The target is GTP cyclohydrolase 1 from Bacteroidota.

Target sequence: MLTQEVTEKTNHLHFNSPIRTDAFDMDEQTKIELITSHFAAIMEVLGLDLSDDSLKDTPKRVAKMYIKEIFSGLNPANKPSITLFENHYQYEEMLIEKNIAVFSNCEHHFVPIVGKAHIAYISNGKIVGLSKLNRIVQYYSRRPQVQERLTVQIAEELKAALGTQSVAVVIDANHHCVSSRGVRDTGSTTITSFFGGQFKEIDTKNQFLKQIGS

Starting binder: GNREILRILLQMVEFMMIFAYAMMEELDDAEDDDDDGDGDDDDDEEYREYLEEFLEVMQQLYERIQRILEEQ

Structure prediction before any mutation:
Amino acid sequence: MLTQEVTEKTNHLHFNSPIRTDAFDMDEQTKIELITSHFAAIMEVLGLDLSDDSLKDTPKRVAKMYIKEIFSGLNPANKPSITLFENHYQYEEMLIEKNIAVFSNCEHHFVPIVGKAHIAYISNGKIVGLSKLNRIVQYYSRRPQVQERLTVQIAEELKAALGTQSVAVVIDANHHCVSSRGVRDTGSTTITSFFGGQFKEIDTKNQFLKQIGS
Amino acid sequence: GNREILRILLQMVEFMMIFAYAMMEELDDAEDDDDDGDGDDDDDEEYREYLEEFLEVMQQLYERIQRILEEQ
Repeated sequence: MLTQEVTEKTNHLHFNSPIRTDAFDMDEQTKIELITSHFAAIMEVLGLDLSDDSLKDTPKRVAKMYIKEIFSGLNPANKPSITLFENHYQYEEMLIEKNIAVFSNCEHHFVPIVGKAHIAYISNGKIVGLSKLNRIVQYYSRRPQVQERLTVQIAEELKAALGTQSVAVVIDANHHCVSSRGVRDTGSTTITSFFGGQFKEIDTKNQFLKQIGS
Repeated sequence: GNREILRILLQMVEFMMIFAYAMMEELDDAEDDDDDGDGDDDDDEEYREYLEEFLEVMQQLYERIQRILEEQ
């Protein structure tokens, strides 16, 4: 029953990120210009002097970083292209990539979610280049997120891209609160996981967890 | 009133700095990988320079906000 309860909660969090259907009718340069204006207004309300050479370009630099990087995963045009190769060596054991950086934001408070993802799959005849796994994680991380949803979105993309149900995703991340004093926080983390296909078998799951240091 | 808003802005600035450092780490890792793409080395250098300038600006903003929060 615990496995079924987790699966049902995961299915409820499987919804797409809440993005307006017209969100990409506006071009990227126009978005950057609007965000520049809004961030400048925030700085002025706070009493920062935008005529100062050290601050005058800050709103535009922030706006570019938001659109092109921090929240670039909201734009489906940035979804990575996945190239599959034949598994010529017929490697049938699990392929694991661990310690993939997760750098995201909590959608409820826009506080950082910073941590690591550990992923695995068992090939169904095709494999993906190692750098593509990182790009999948980056794409779904670069948006306002719920960690459980992030975990499921990565897992579903891996299943679709690799043509296998046998995928595992574990995310171990810190959720920074308003009172945080930087990247060095209280040390607590939140762990979320998805186990599909063969990874639902206890021996396979335990082998994976042992390999990632759990 | 502005103290709470300044604390929120400080957290946003910290996040942007952490993100930019993470992006610079990814550029270093990609250069070490077997890069057979036609990716322009000039584009990577431009992006690295952008990140470094961004970090400088964010550091200055961070320090100024922090000083404001420390003053009475």

All structures and binding effects described here are computed predictions, not measurements.

## Mutant 1

What happens when the starting binder takes Ile18 to Met in helix 1 and Val57 to Ala in helix 2?

Prediction: Predicted binding is improved. The starting design has no reliable docking position, but now Met18 grazes target Phe103 and Val114, and Ala57 grazes target Thr58 and Arg61. Such light contacts hardly explain the gain. This becomes the parent sequence, the best so far, which the next mutant builds on and is compared with.

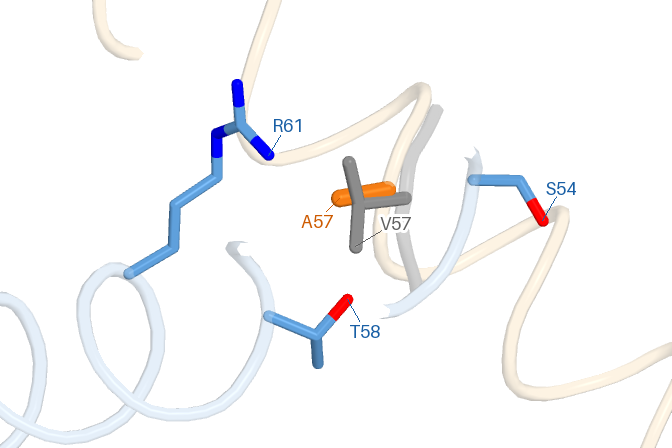
Val57 to Ala near target Ser54, Thr58 and Arg61, with the old side chain gray, the new one orange and target residues blue. In every panel, a dashed line is a polar contact in that particular model; the text goes by what most predictions agree on, which may be fewer bonds.

## Mutant 2

How does the binder respond to Tyr50 to Leu and Leu61 to Ile?

Prediction: It is expected to be a much weaker binder, with no dependable pose. In the parent, Tyr50 lies against target Lys64 and Met65 and hydrogen-bonds to the target backbone, while Leu61 meets target Leu48 and Leu55. Losing the ring or moving the branch point could spoil the fit.

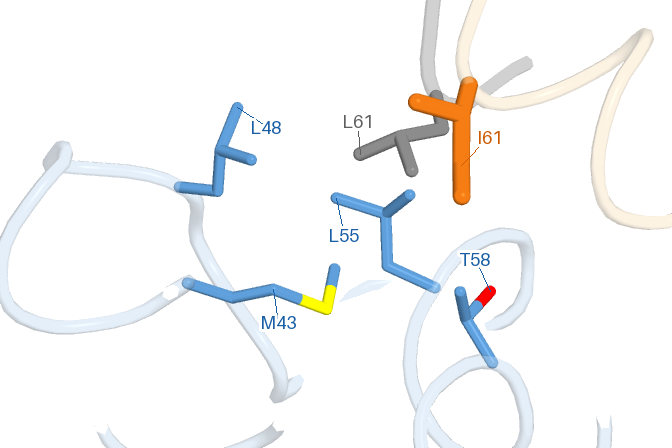
Leu61 to Ile beside target Met43, Leu48, Leu55 and Thr58.

## Mutant 3

What follows from Leu9 to Ala, Phe15 to Tyr, Gln60 to Asp and Arg64 to Glu?

Prediction: Predicted binding is reduced, and the pose becomes uncertain. Leu9 normally contacts target Phe39, Phe15 a hydrophobic patch around target Phe103, and Gln60 target Ser54. Arg64 forms a salt bridge with target Asp52, which glutamate would probably repel, though no substitution can be blamed alone.

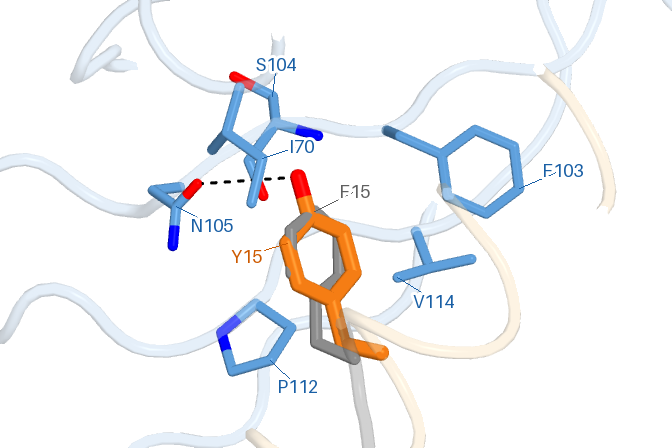
Phe15 to Tyr among target Ile70, Phe103, Ser104, Asn105, Pro112 and Val114.

## Mutant 4

What if helix 1 takes Leu6 to Phe, Ile8 to Ala, Glu14 to Leu and Phe15 to Met?

Prediction: Predicted binding is essentially unchanged, so the parent stays. Phe6 keeps the contact with target Leu46, while positions 8 and 14 lose touch with the target. Met15 retains target Ile70 and Pro112 but trades Phe103 and Val114 for Tyr66 and Asn105. Gains and losses may cancel.

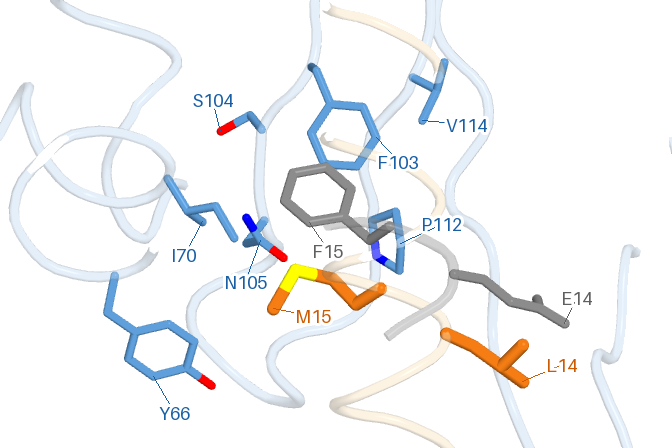
Phe15 to Met and Glu14 to Leu, with target Tyr66, Ile70, Phe103, Pro112 and neighbors.

## Mutant 5

What does Met58 to Trp do in helix 2?

Prediction: This substitution is expected to reduce affinity sharply, and no credible pose remains. Flexible Met58 rests on target Val62, where a large, rigid indole probably lacks room.

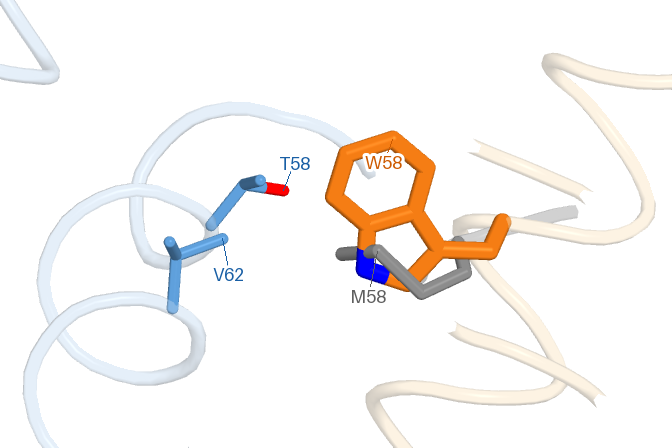
Met58 to Trp beside target Thr58 and Val62.

## Mutant 6

How does Phe19 to Val fare in helix 1?

Prediction: The mutant is expected to be a weaker binder. Phe19 spans target Met65, Glu69, Ile70, Phe103 and Arg142, whereas valine reaches only Phe103. The shorter side chain seems to leave this pocket underfilled.

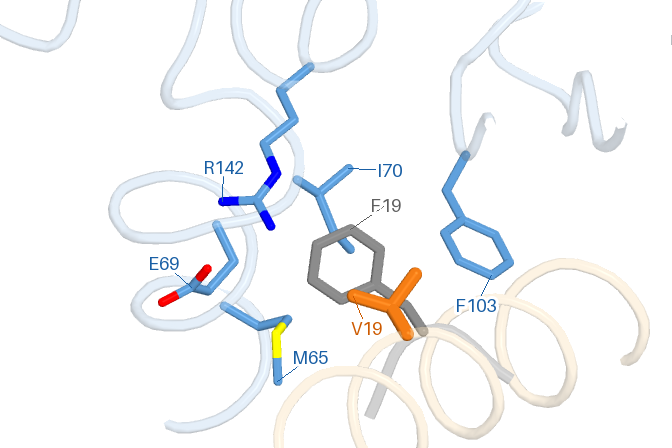
Phe19 to Val among target Met65, Glu69, Ile70, Phe103 and Arg142.

## Mutant 7

What about Ala22 to Phe, a turn further along?

Prediction: The substitution is expected to enhance affinity. Alanine touches only target Phe103, while the ring also covers Ala101 on the same strand. The added hydrophobic burial apparently outweighs a lost contact between binder Met23 and target Glu69. Phe22 joins the parent sequence.

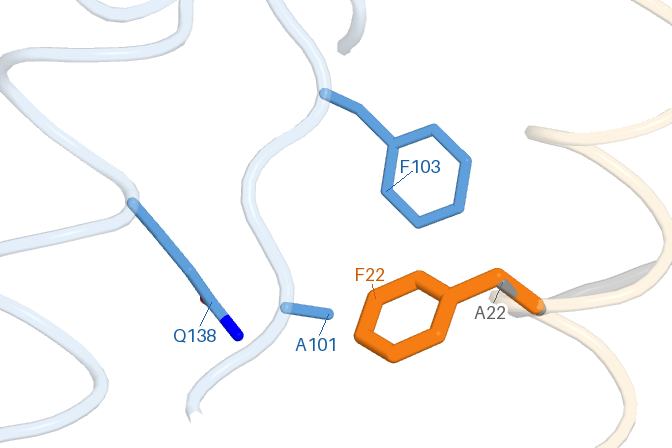
Ala22 to Phe near target Ala101, Phe103 and Gln138.

## Mutant 8

What comes of Met23 to Asn?

Prediction: Predicted binding is reduced. Met23 only brushes target Glu69 and Arg142, and asparagine gains a hydrogen bond to Arg142. However, binder Leu6, Leu9 and Phe15 lose contact with target Leu46, Phe39 and Ile70 respectively, suggesting that helix 1 shifts.

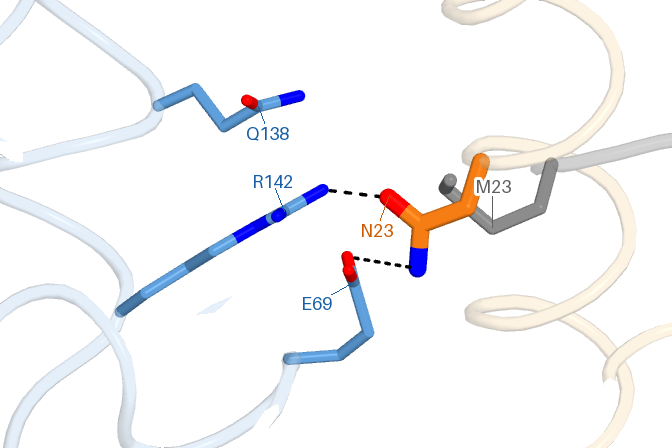
Met23 to Asn near target Glu69, Gln138 and Arg142.

## Mutant 9

What if helix 2 carries Glu53 to Ala, Ala57 to Met, Arg64 to Met and Ile65 to Val?

Prediction: A much weaker binder is expected, without a settled pose. Methionine cannot reproduce Arg64's salt bridge to target Asp52 or its hydrogen bond to Ser54. Changes where Glu53 and Ala57 skim target Arg61, or where Ile65 meets target Leu48, may also contribute.

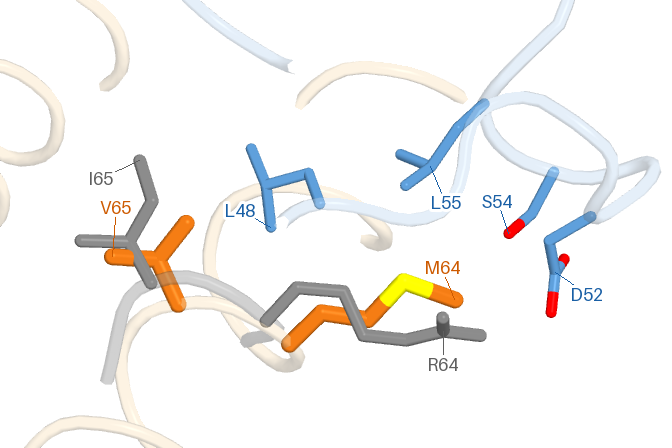
Arg64 to Met and Ile65 to Val beside target Leu48, Asp52, Ser54 and Leu55.

## Mutant 10

How do Gln11 to Glu and Tyr47 to Arg affect the binder?

Prediction: Together they are expected to reduce affinity. Position 11 loosens its contact with target His176. Arg47 replaces a hydrogen bond to target Glu69 with a salt bridge, but brings positive charge close to target Arg142. Repulsion may offset the pairing, and helix 1 also loses hydrophobic contacts.

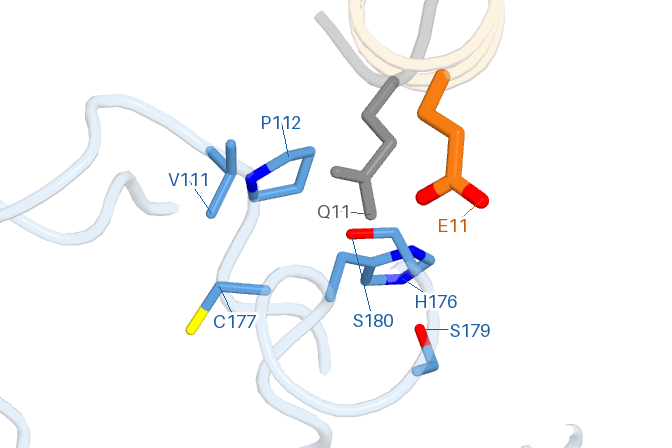
Gln11 to Glu near target Val111, Pro112, His176, Cys177, Ser179 and Ser180.

## Mutant 11

What is the effect of Glu14 to Lys with Glu26 to Val?

Prediction: Predicted binding is reduced. In the current parent, Glu14 forms a salt bridge with target Arg184, while lysine finds no lasting partner. Neither residue at position 26 holds a target contact, so the charge reversal is the likelier cause.

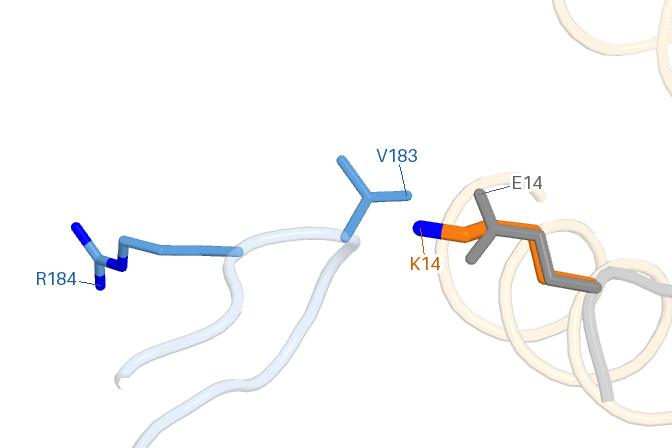
Glu14 to Lys near target Val183 and Arg184.

## Mutant 12

What results from Ile8 to Val, Phe19 to Asn, Glu26 to Asp and Leu51 to Ile?

Prediction: Predicted binding is greatly reduced, and docking becomes unreliable. Ile8 and Leu51 only graze the target, and Glu26 has no steady contact. Suspicion falls on Asn19, which is small and polar in a pocket where valine already seemed too short.

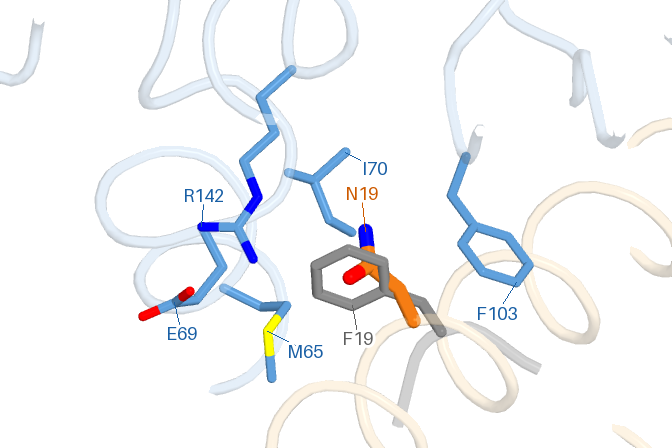
Phe19 to Asn among target Met65, Glu69, Ile70, Phe103 and Arg142.

## Mutant 13

How does the binder fare with Gln11 to His, Glu26 to Leu, Glu53 to Lys and Ala57 to Tyr?

Prediction: This set is expected to reduce affinity greatly, leaving no trustworthy pose. Gln11 normally lies against target His176, and Glu53 and Ala57 sit by target Arg61. Lysine could repel that arginine and tyrosine could crowd it, but the effects cannot be separated.

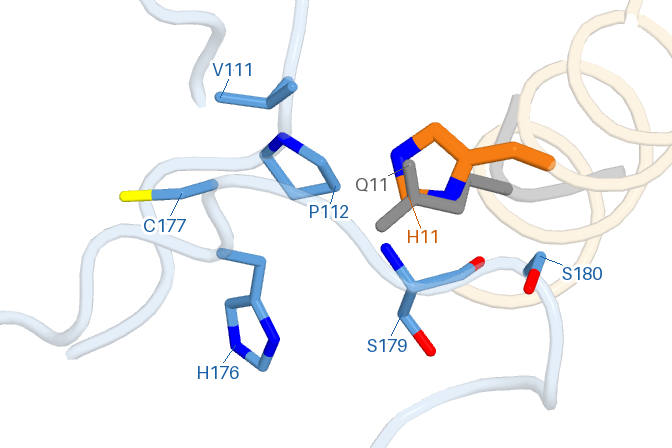
Gln11 to His near target Val111, Pro112, His176, Cys177, Ser179 and Ser180.

## Mutant 14

What happens with Leu9 to Phe, Met16 to Leu, Gly39 to Gln and Tyr50 to Phe?

Prediction: The mutant is expected to be a stronger binder. Phe9 extends from target Phe39 to Ile42 and Leu46, and Leu16 keeps target Ile70 while exchanging Val62 for Tyr66. Phe50 gives up tyrosine's backbone hydrogen bonding but lies against target Lys64 and Met65. Position 39 stays out of contact. Broader hydrophobic packing may explain the gain, and all four substitutions enter the parent sequence.

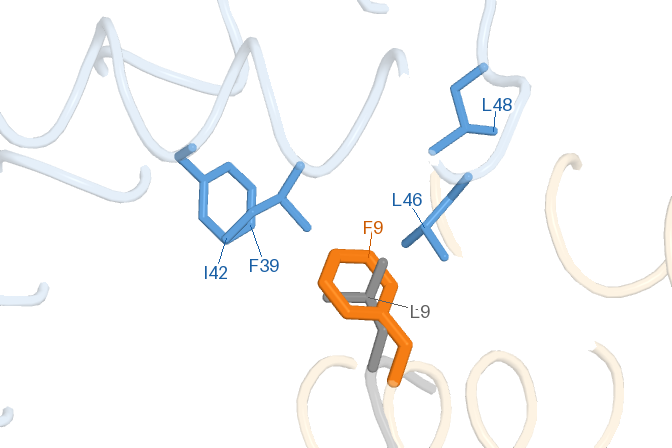
Leu9 to Phe beside target Phe39, Ile42, Leu46 and Leu48.

## Mutant 15

What do Phe22 to Leu and Ile65 to Val do together?

Prediction: They are expected to reduce affinity. Val65 still meets target Leu48, but Leu22 keeps only target Phe103 and loses Ala101, consistent with the ring's reach mattering. Binder Phe15 and Leu61 also shed contacts.

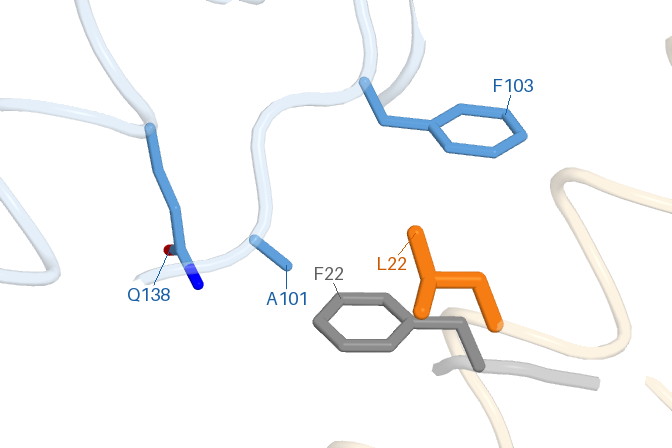
Phe22 to Leu near target Ala101, Phe103 and Gln138.

## Mutant 16

What does Ile65 to Thr do alone?

Prediction: Predicted binding is improved. Threonine makes only glancing contact with target Leu48, which isoleucine packed against, but binder Phe9 now reaches Leu48 and binder Ile68 meets target Gly47. The binder may settle differently against this loop. Thr65 is carried forward.

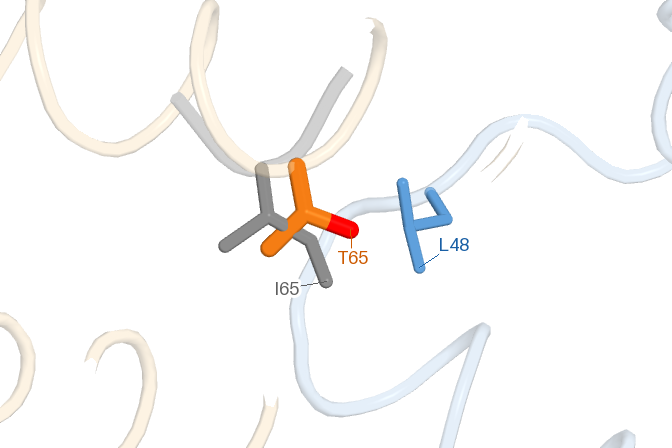
Ile65 to Thr beside target Leu48.

## Mutant 17

How does Phe54 to Tyr affect helix 2?

Prediction: A weaker binder is expected. The ring keeps target Arg61 and Met65 but loses Val62, and binder Leu16 parts from target Ile70. The hydroxyl probably suits this nonpolar site poorly and displaces the ring.

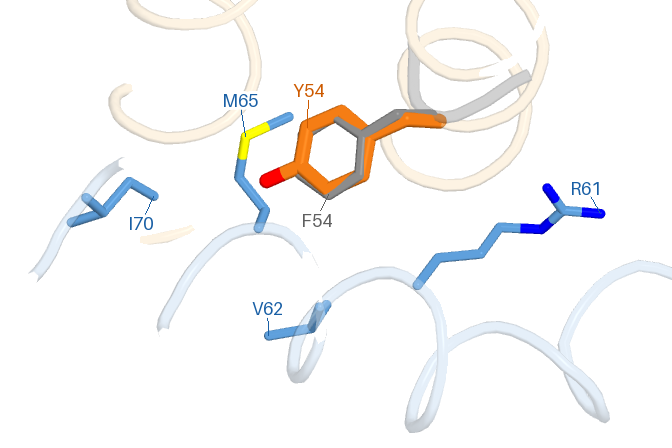
Phe54 to Tyr among target Arg61, Val62, Met65 and Ile70.

## The resulting design

Mutant 16 is the best overall, with a confidently modelled interface and far better predicted binding than the start. It carries Phe9, Leu16, Met18, Phe22, Gln39, Phe50, Ala57 and Thr65.

Final binder: GNREILRIFLQMVEFLMMFAYFMMEELDDAEDDDDDGDQDDDDDEEYREFLEEFLEAMQQLYERTQRILEEQ

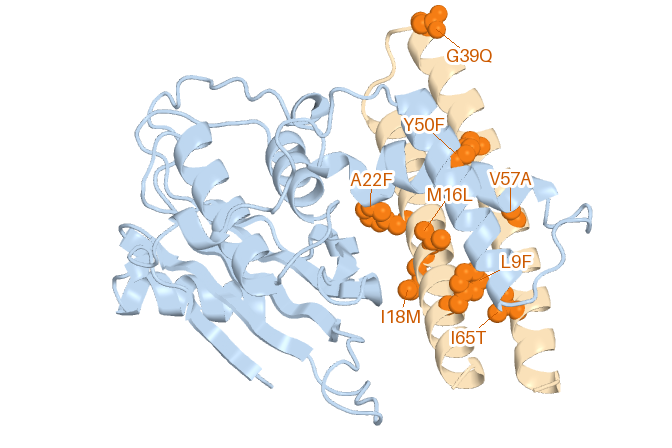
The final complex, with the target pale blue, the binder pale orange and side chains that differ from the start as orange spheres.

## What this target wants

The predictions favor a broad hydrophobic face. On binder helix 1, Leu6, Phe9 and Met12 cover the target's Phe39 and Leu46 region, while Phe15, Leu16, Phe19 and Phe22 cover the surface around target Ile70 and Phe103. The case for large rings is clearest at positions 19 and 22.

On helix 2, they favor Phe50 and Phe54 against target Met65, slender Met58 on target Val62, Leu61 against target Leu48 and Leu55, and threonine at position 65. Polar partners complete the interface, with binder Tyr47 meeting target Glu69, Glu53 meeting target Arg61, and Arg64 meeting target Asp52 and Ser54.

The predictions argue against shrinking binder position 19 and against Asn23, Tyr54 or Trp58. Less certainly, since these came in combinations, they disfavor removing Arg64 or placing positive charges near the target's arginines.